The target was a GST C-terminal domain-containing protein from Cyanobacteriota.

Target sequence: MTELYDLLSKIQRKPGMYIGSPSVSDLFMFLCGYHHSHQELGIPFSEQEKEFREFQPWLQKKFKISTSASWARVILLYSADEADAFKNFFDLLAEFKAQQKQPSTMLASDGRVSH

Starting binder: NSEFSLFKFFVRIMVERILQKILFELKKKYGGDINDPDMIKRFLEIADVFYDFMEYLDRIEERLKKLQ

Modelled complex:
């Protein structure tokens, strides 16, 4: 059974196969369909899905914005183009995941990068 | 209501595509400077209109669920 982060790793390595292009917007749309399907089928959230739901508010805090704009729009806004934003999403996801495991240590490192 | 939920999903997809296009045009207008604070402010102001509409759709869905 494929877990969320395993799926995202596959997309990162071969975006053409899964979403057609290295595009943060196409990735977001794919994940919208993925999560909508789980909701319609009554599939309980996995631990990775529960964790990933915190990515949106984490990103908003990191970029100091209070808008309801999706993480895809926020990342694209601060990126050169869709392909740059696609790469930046995975860099940010890795930072987020590391922070969830060791938040005090990673906060010190992340604070250096944020501003 | 699963029909409204599906409608809302497709509206969300459409909103994201519209905002993708708007951001592309704004970046062109500002010479591709991704750090231009005026461009960022303008985009977020436009985006908030669309996301406020999405929140309204969420409230409609909740009201429809109460009728079931």
């Amino acid at each position: 059974m494929t877990e969320l982060y395993d799926l995202l790793s596959k997309i990162q390595r071969k975006p053409g196969m899964y979403i057609g292009s290295p595009s943060v917007s196409d990735l977001f749309m794919f994940l919208c369909g993925y999560h909508h399907s789980h909701q319609e089928l009554g599939i309980p959230f996995s631990e990775q899905e529960k964790e990933f739901r915190e990515f949106q508010p984490w990103l908003q805090k990191k970029f100091k914005i209070s808008t309801s704009a999706s993480w895809a729009r926020v990342i694209l806004l601060y990126s050169a183009d869709e392909a740059d934003a696609f790469k930046n999403f995975f860099d940010l996801l890795a930072e987020f995941k590391a922070q969830q495991k060791q938040p005090s240590t990673m906060l010190a490192s992340d604070g250096r990068v944020s501003h | 209501n699963s029909e409204f939920s599906l409608f809302k999903f497709f509206v969300r997809i459409m909103v994201e595509r519209i905002l993708q296009k708007i951001l592309f045009e704004l970046k062109k207008k500002y010479g591709g400077d991704i750090n231009d604070p005026d461009m960022i402010k303008r985009f977020l102001e436009i985006a908030d209109v669309f996301y406020d509409f999405m929140e309204y759709l969420d409230r409609i869905e909740e009201r429809l669920k109460k009728l079931q």

All structures and outcomes here were computed predictions, with nothing measured in the lab.

## Variant 1: position 17

The first swap put isoleucine in place of binder Arg17, which formed a salt bridge with target Asp26 and lay against target Met29. The variant was predicted to bind worse and could not be placed reliably on the target. Isoleucine carries no charge, so losing the ion pair was the likely cause. The starting binder remained the current lead.

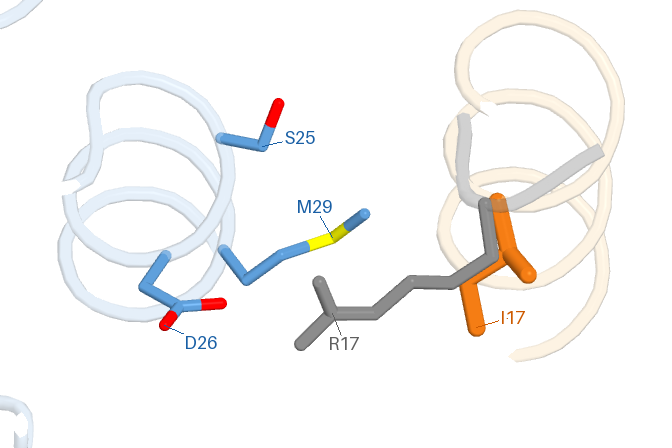
Isoleucine (orange) in place of Arg17 (gray), with target Ser25, Asp26 and Met29 (blue). Here and below, any dashes link polar atoms that lie close in one sampled model; the description keeps to bonds found in a majority of the models.

## Variant 2: position 34

Tryptophan went in place of Ile34, a binder loop residue touching target Ser79. This swap was expected to enhance affinity, and the variant became the current lead. The new side chain spanned target Tyr78, Ser79 and Ala80, suggesting that its broad ring covered surface that isoleucine could not reach.

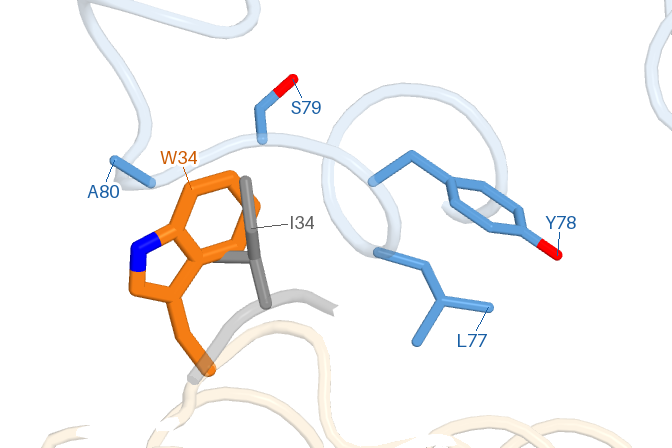
Tryptophan in place of Ile34, with target Tyr78, Ser79 and Ala80.

## Variant 3: position 40

Next came arginine in place of Ile40, which rested on target Leu77 and Tyr78. Predicted to bind more tightly, this variant took over as the current lead. Arginine kept those contacts and added a hydrogen bond to the backbone of target Leu77. Its long carbon stem probably stood in for isoleucine while its polar tip supplied the bond.

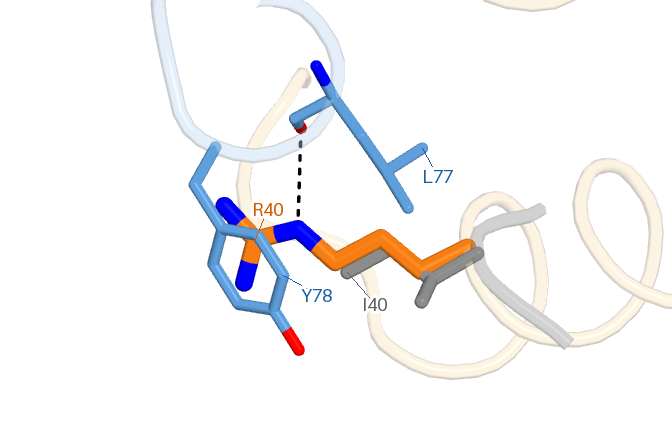
Arginine in place of Ile40, with target Leu77 and Tyr78.

## Variant 4: position 23

Isoleucine was tried in place of Leu23, which touched target Leu76 and Leu77. Predicted affinity was essentially unchanged, and the swap was not kept. Isoleucine also reached target Arg73, but these similar hydrophobic side chains apparently filled the site about equally well.

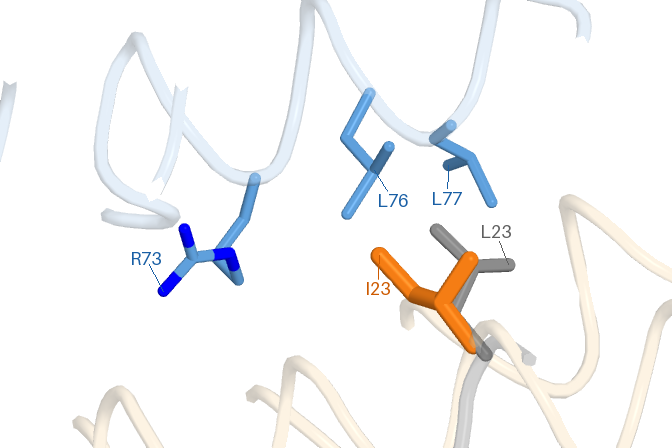
Isoleucine in place of Leu23, with target Arg73, Leu76 and Leu77.

## Variant 5: position 16

This variant had phenylalanine in place of Glu16. On the target, that glutamate touched Phe28 and Met29, hydrogen-bonded to Ser70, and met Arg73 through a salt bridge and a backbone hydrogen bond. The variant was predicted to bind far worse, with no dependable bound arrangement. A nonpolar ring presumably could not replace that polar network.

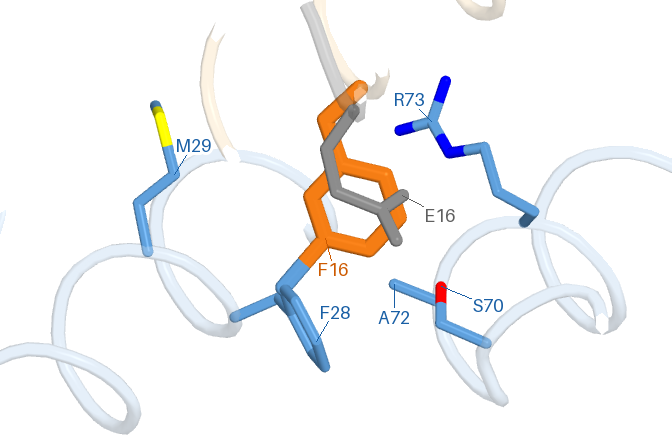
Phenylalanine in place of Glu16, with target Phe28, Met29, Ser70 and Arg73.

## Variant 6: positions 34, 36, 56 and 66

Isoleucine went in place of Trp34, serine of Asp36, phenylalanine of Tyr56 and glutamate of Lys66. Only Trp34 had steadily touched the target, along Tyr78 to Ala80. Together the swaps were expected to reduce affinity greatly. Ile34 missed target Tyr78, and binder Arg40 lost its hydrogen bond. Removing the ring probably contributed, though the other swaps could also have mattered.

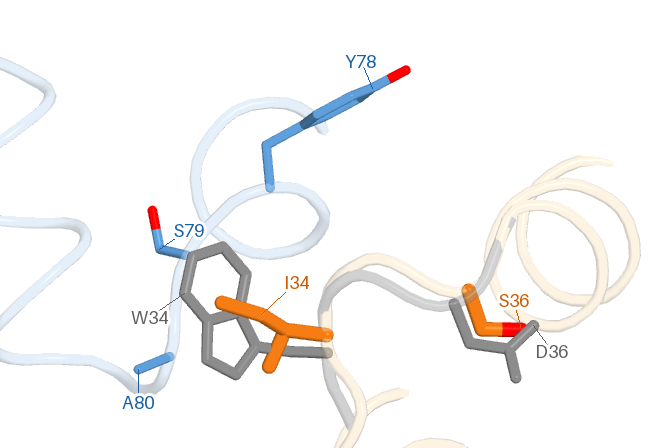
Isoleucine in place of Trp34 and serine in place of Asp36, with target Tyr78, Ser79 and Ala80.

## Variant 7: position 55

Lysine stood in place of Glu55, a hydrogen-bond partner of target Ser68. The variant was predicted to bind more weakly. Lysine only grazed that serine, perhaps because the site called for a hydrogen-bond acceptor, a role its charged amine cannot fill.

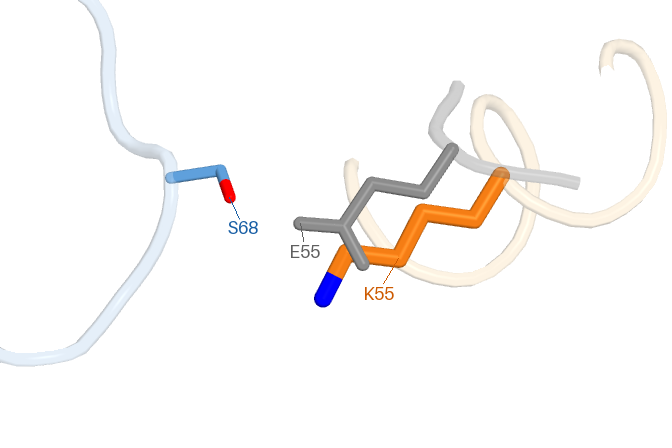
Lysine in place of Glu55, with target Ser68.

## Variant 8: position 43

Glutamate went in place of Phe43, whose ring lay against target Arg73 and Leu77. This was expected to reduce affinity sharply, and no trustworthy complex emerged. Although glutamate can pair with arginine, this site probably needed nonpolar cover for the leucine and the arginine's stem.

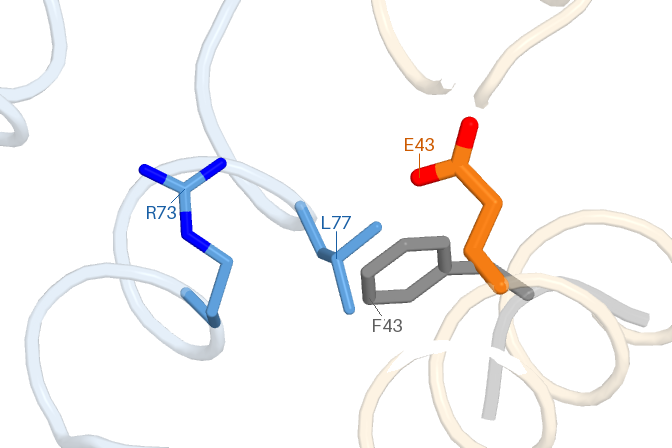
Glutamate in place of Phe43, with target Arg73 and Leu77.

## Variant 9: positions 12, 17, 34 and 55

The swaps were phenylalanine in place of Arg12, lysine of Arg17, glycine of Trp34 and aspartate of Glu55. On the target, the old residues had respectively brushed Phe28, paired with Asp26, covered Tyr78 to Ala80 and bonded to Ser68. The variant was predicted to bind worse. Phe12 settled against target Phe28 and Cys32, but Lys17 made no salt bridge, Gly34 hardly met the target, and the shorter Asp55 lost the serine. These losses probably outweighed the new packing, even though positions 17 and 55 kept their charges.

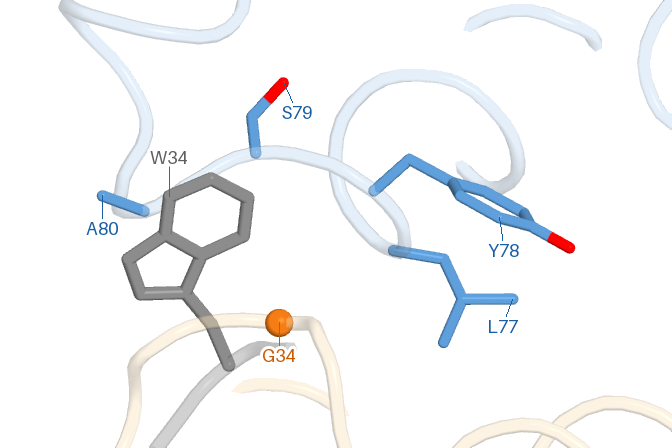
Glycine in place of Trp34, with target Leu77 to Ala80.

## Variant 10: position 27

Aspartate was put in place of Lys27, which hydrogen-bonded to the target backbone at Leu76 and Ser79. The variant was predicted to bind much more weakly, and its placement was uncertain. Backbone carbonyls exposed at a helix end suit a positive donor, so a short, negative side chain was probably repelled.

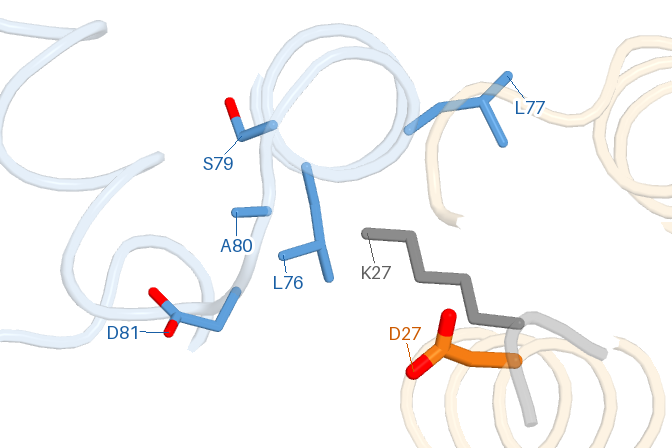
Aspartate in place of Lys27, with target Leu76, Ser79 and Asp81.

## Variant 11: position 34

Proline went in place of Trp34, which covered target Tyr78 to Ala80. The swap was expected to reduce affinity. Proline kept target Ser79 and Ala80 but missed Tyr78, and binder Arg40 lost its hydrogen bond, again suggesting that the large ring's reach mattered.

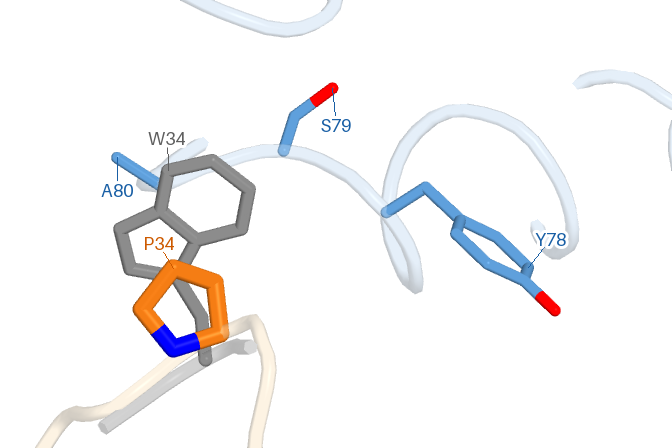
Proline in place of Trp34, with target Tyr78, Ser79 and Ala80.

## Variant 12: position 51

Leucine was tried in place of Tyr51, which lay along target Ser68 to Ser70 and hydrogen-bonded to the backbone and side chain of Ser70. The variant was predicted to bind far worse. Leucine still touched target Ser68 and Ala69 but made neither bond, so the tyrosine hydroxyl was probably important. Binder Trp34 and Arg40 also lost contacts.

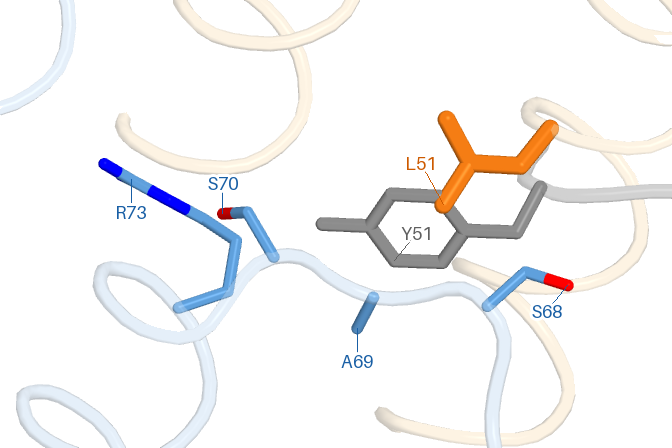
Leucine in place of Tyr51, with target Ser68, Ala69 and Ser70.

## Variant 13: positions 9, 15, 23 and 36

Tyrosine went in place of Phe9, isoleucine of both Val15 and Leu23, and asparagine of Asp36. Phe9 had touched target Cys32, Gly33 and His36, and Leu23 target Leu76 and Leu77; the others had no steady contact. The variant was predicted to bind better and became the current lead.

Tyr9 kept the same partners, binder Ile23 and Leu19 reached target Arg73, and binder Met39 met target Leu77. Ile23 alone had produced those gains without benefit, so the contacts did not explain the improvement, and no single swap could be credited.

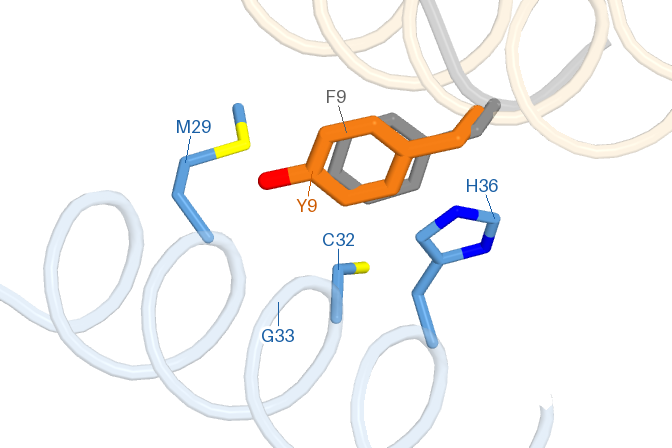
Tyrosine in place of Phe9, with target Cys32, Gly33 and His36.

## Variant 14: positions 9, 12, 17 and 40

This variant carried leucine in place of Tyr9, glutamate of Arg12, alanine of Arg17 and tryptophan of Arg40. On the target, the old residues had respectively covered the Cys32 patch, grazed Phe28 and Ser70, paired with Asp26 and bonded to Leu77. It was predicted to bind far more weakly and found no reliable position. Losing the polar bonds of Arg17 and Arg40 was a plausible cause, though not an isolated one.

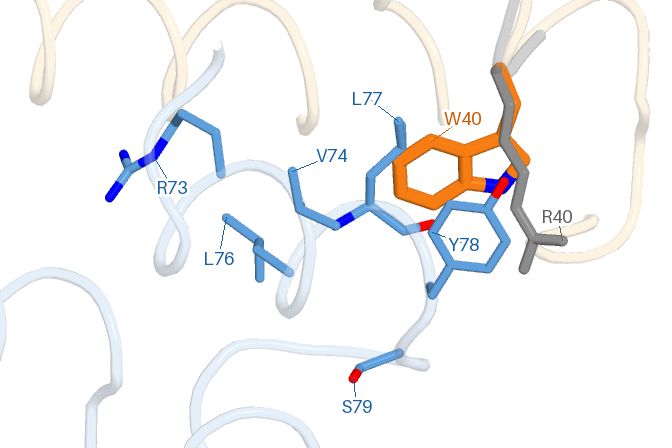
Tryptophan in place of Arg40, overlaid on the earlier design's pose, with target Leu77 and Tyr78.

## Variant 15: position 16

Arginine went in place of Glu16, the partner of target Ser70 and Arg73. The swap was expected to reduce affinity greatly and left the complex uncertain. Repulsion from target Arg73 may have contributed, but neutral phenylalanine had also fared badly, pointing to the missing carboxylate as the shared cause.

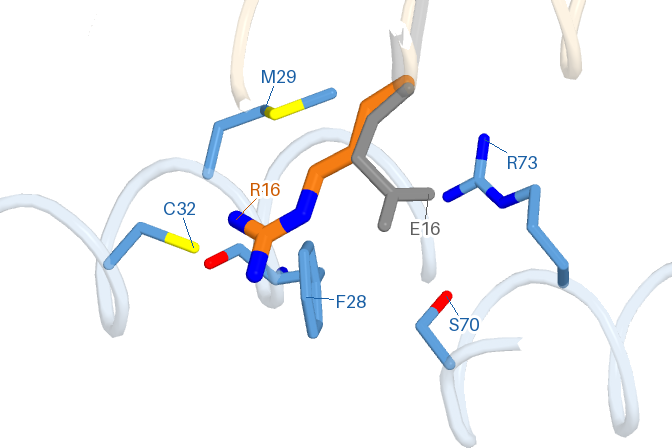
Arginine in place of Glu16, overlaid on the earlier design's pose, with target Ser70 and Arg73.

## Variant 16: position 49

Leucine stood in place of Val49, which had no steady target contact. The variant was predicted to bind much worse. Leucine made no steady contact either, and binder Met39 slipped off target Leu77. That hardly explained so large an effect; disturbed packing within the binder was one possibility.

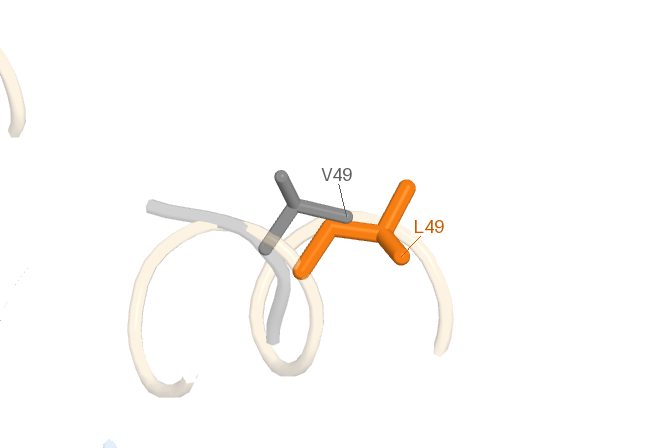
Leucine in place of Val49, with no target residue near enough to draw.

## Variant 17: positions 9, 17, 23 and 34

Phenylalanine went in place of Tyr9, lysine of Arg17, leucine of Ile23 and isoleucine of Trp34. The old residues' target partners included Cys32, Asp26, Arg73 and Tyr78, respectively. The set was expected to reduce affinity sharply. Phe9 held its patch, but the other swaps gave up those partners, and binder Arg40 lost its hydrogen bond. Several losses probably added up.

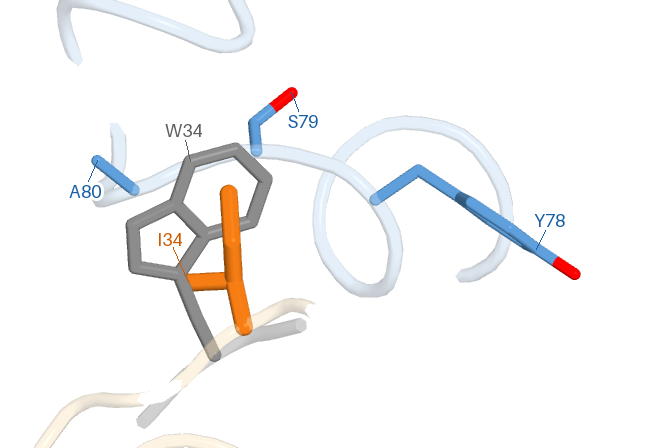
Isoleucine in place of Trp34, with target Tyr78, Ser79 and Ala80.

## Variant 18: positions 17, 19, 43 and 48

The swaps were tryptophan in place of both Arg17 and Phe43, aspartate of Leu19 and histidine of Asp48. Arg17 had paired with target Asp26, Leu19 and Phe43 had touched target Arg73, and Asp48 target Thr67. The variant was predicted to bind far worse. Trp17 had no steady contact, Asp19 stayed against target Arg73, and Trp43 traded that arginine for target Ile65 and Ala69. His48 hydrogen-bonded to target Ser66, but the new contacts apparently could not offset the losses.

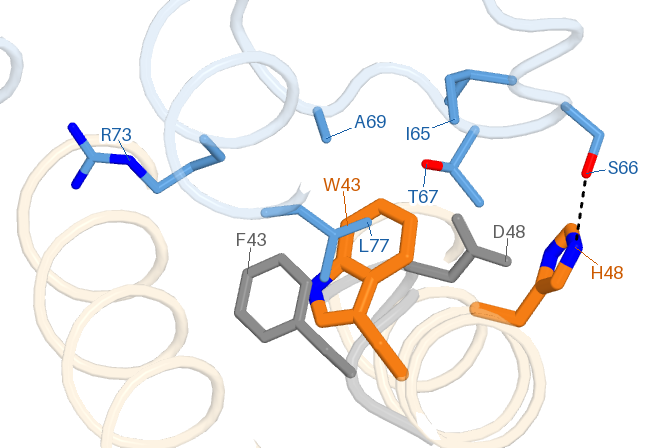
Tryptophan in place of Phe43 and histidine in place of Asp48, with target Ile65, Ser66, Ala69 and Arg73.

## Variant 19: positions 5, 6, 12 and 51

Aspartate went in place of Ser5, tyrosine of Leu6, glutamate of Arg12 and tryptophan of Tyr51. Ser5 had hydrogen-bonded to target Glu40 and Tyr51 to target Ser70, while the others only skimmed the target. The variant was predicted to bind much more weakly, without a credible bound structure. An acid facing target Glu40 and the missing tyrosine hydroxyl were both possible causes.

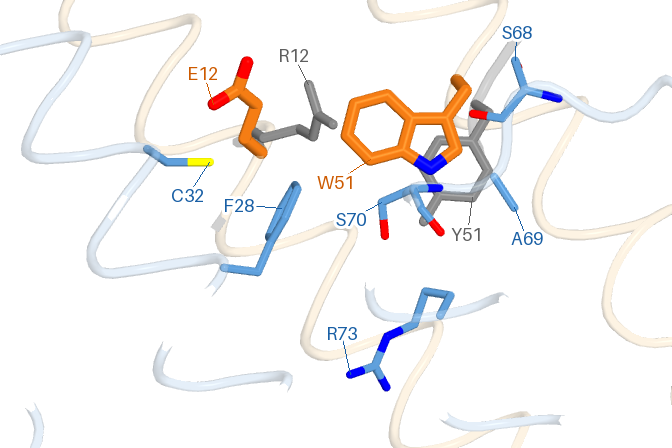
Tryptophan in place of Tyr51 and glutamate in place of Arg12, with target Phe28, Ser68 and Ser70.

## What the predictions favored

Variant 13 was the best overall and was predicted to bind far better than the starting binder. It carried Tyr9, Ile15, Ile23, Trp34, Asn36 and Arg40.

Final binder: NSEFSLFKYFVRIMIERILQKIIFELKKKYGGDWNNPDMRKRFLEIADVFYDFMEYLDRIEERLKKLQ

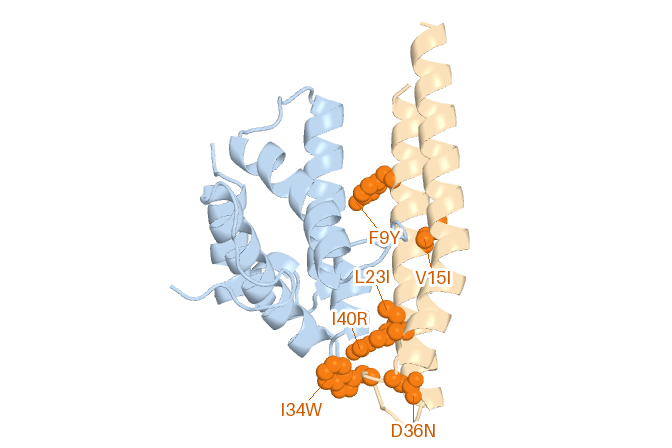
The final complex, with the target pale blue, the binder pale orange and the changed side chains as orange spheres.

On the binder's first helix, the predictions favored specific polar partners: glutamate at 16 for target Ser70 and Arg73, arginine at 17 for target Asp26, and lysine at 27 for the backbone of target Leu76 and Ser79. On the second helix, they favored tyrosine at 51 and glutamate at 55, bonding to target Ser70 and Ser68.

Around target Leu77, they favored leucine or isoleucine at 23, phenylalanine at 43 and arginine at 40, with tryptophan at 34 extending the cover across target Tyr78 to Ala80. An aromatic ring at 9 fitted against target Cys32, Gly33 and His36, although its contribution was never isolated.

The predictions argued against removing the charges at 16 and 17, reversing those at 27 and 55, putting an acid at 43, shrinking 34 or losing the tyrosine at 51. Even mild-looking swaps deserved caution: lysine at 17 did not keep the modelled salt bridge, and leucine at 49, outside the contact surface, was expected to reduce affinity greatly.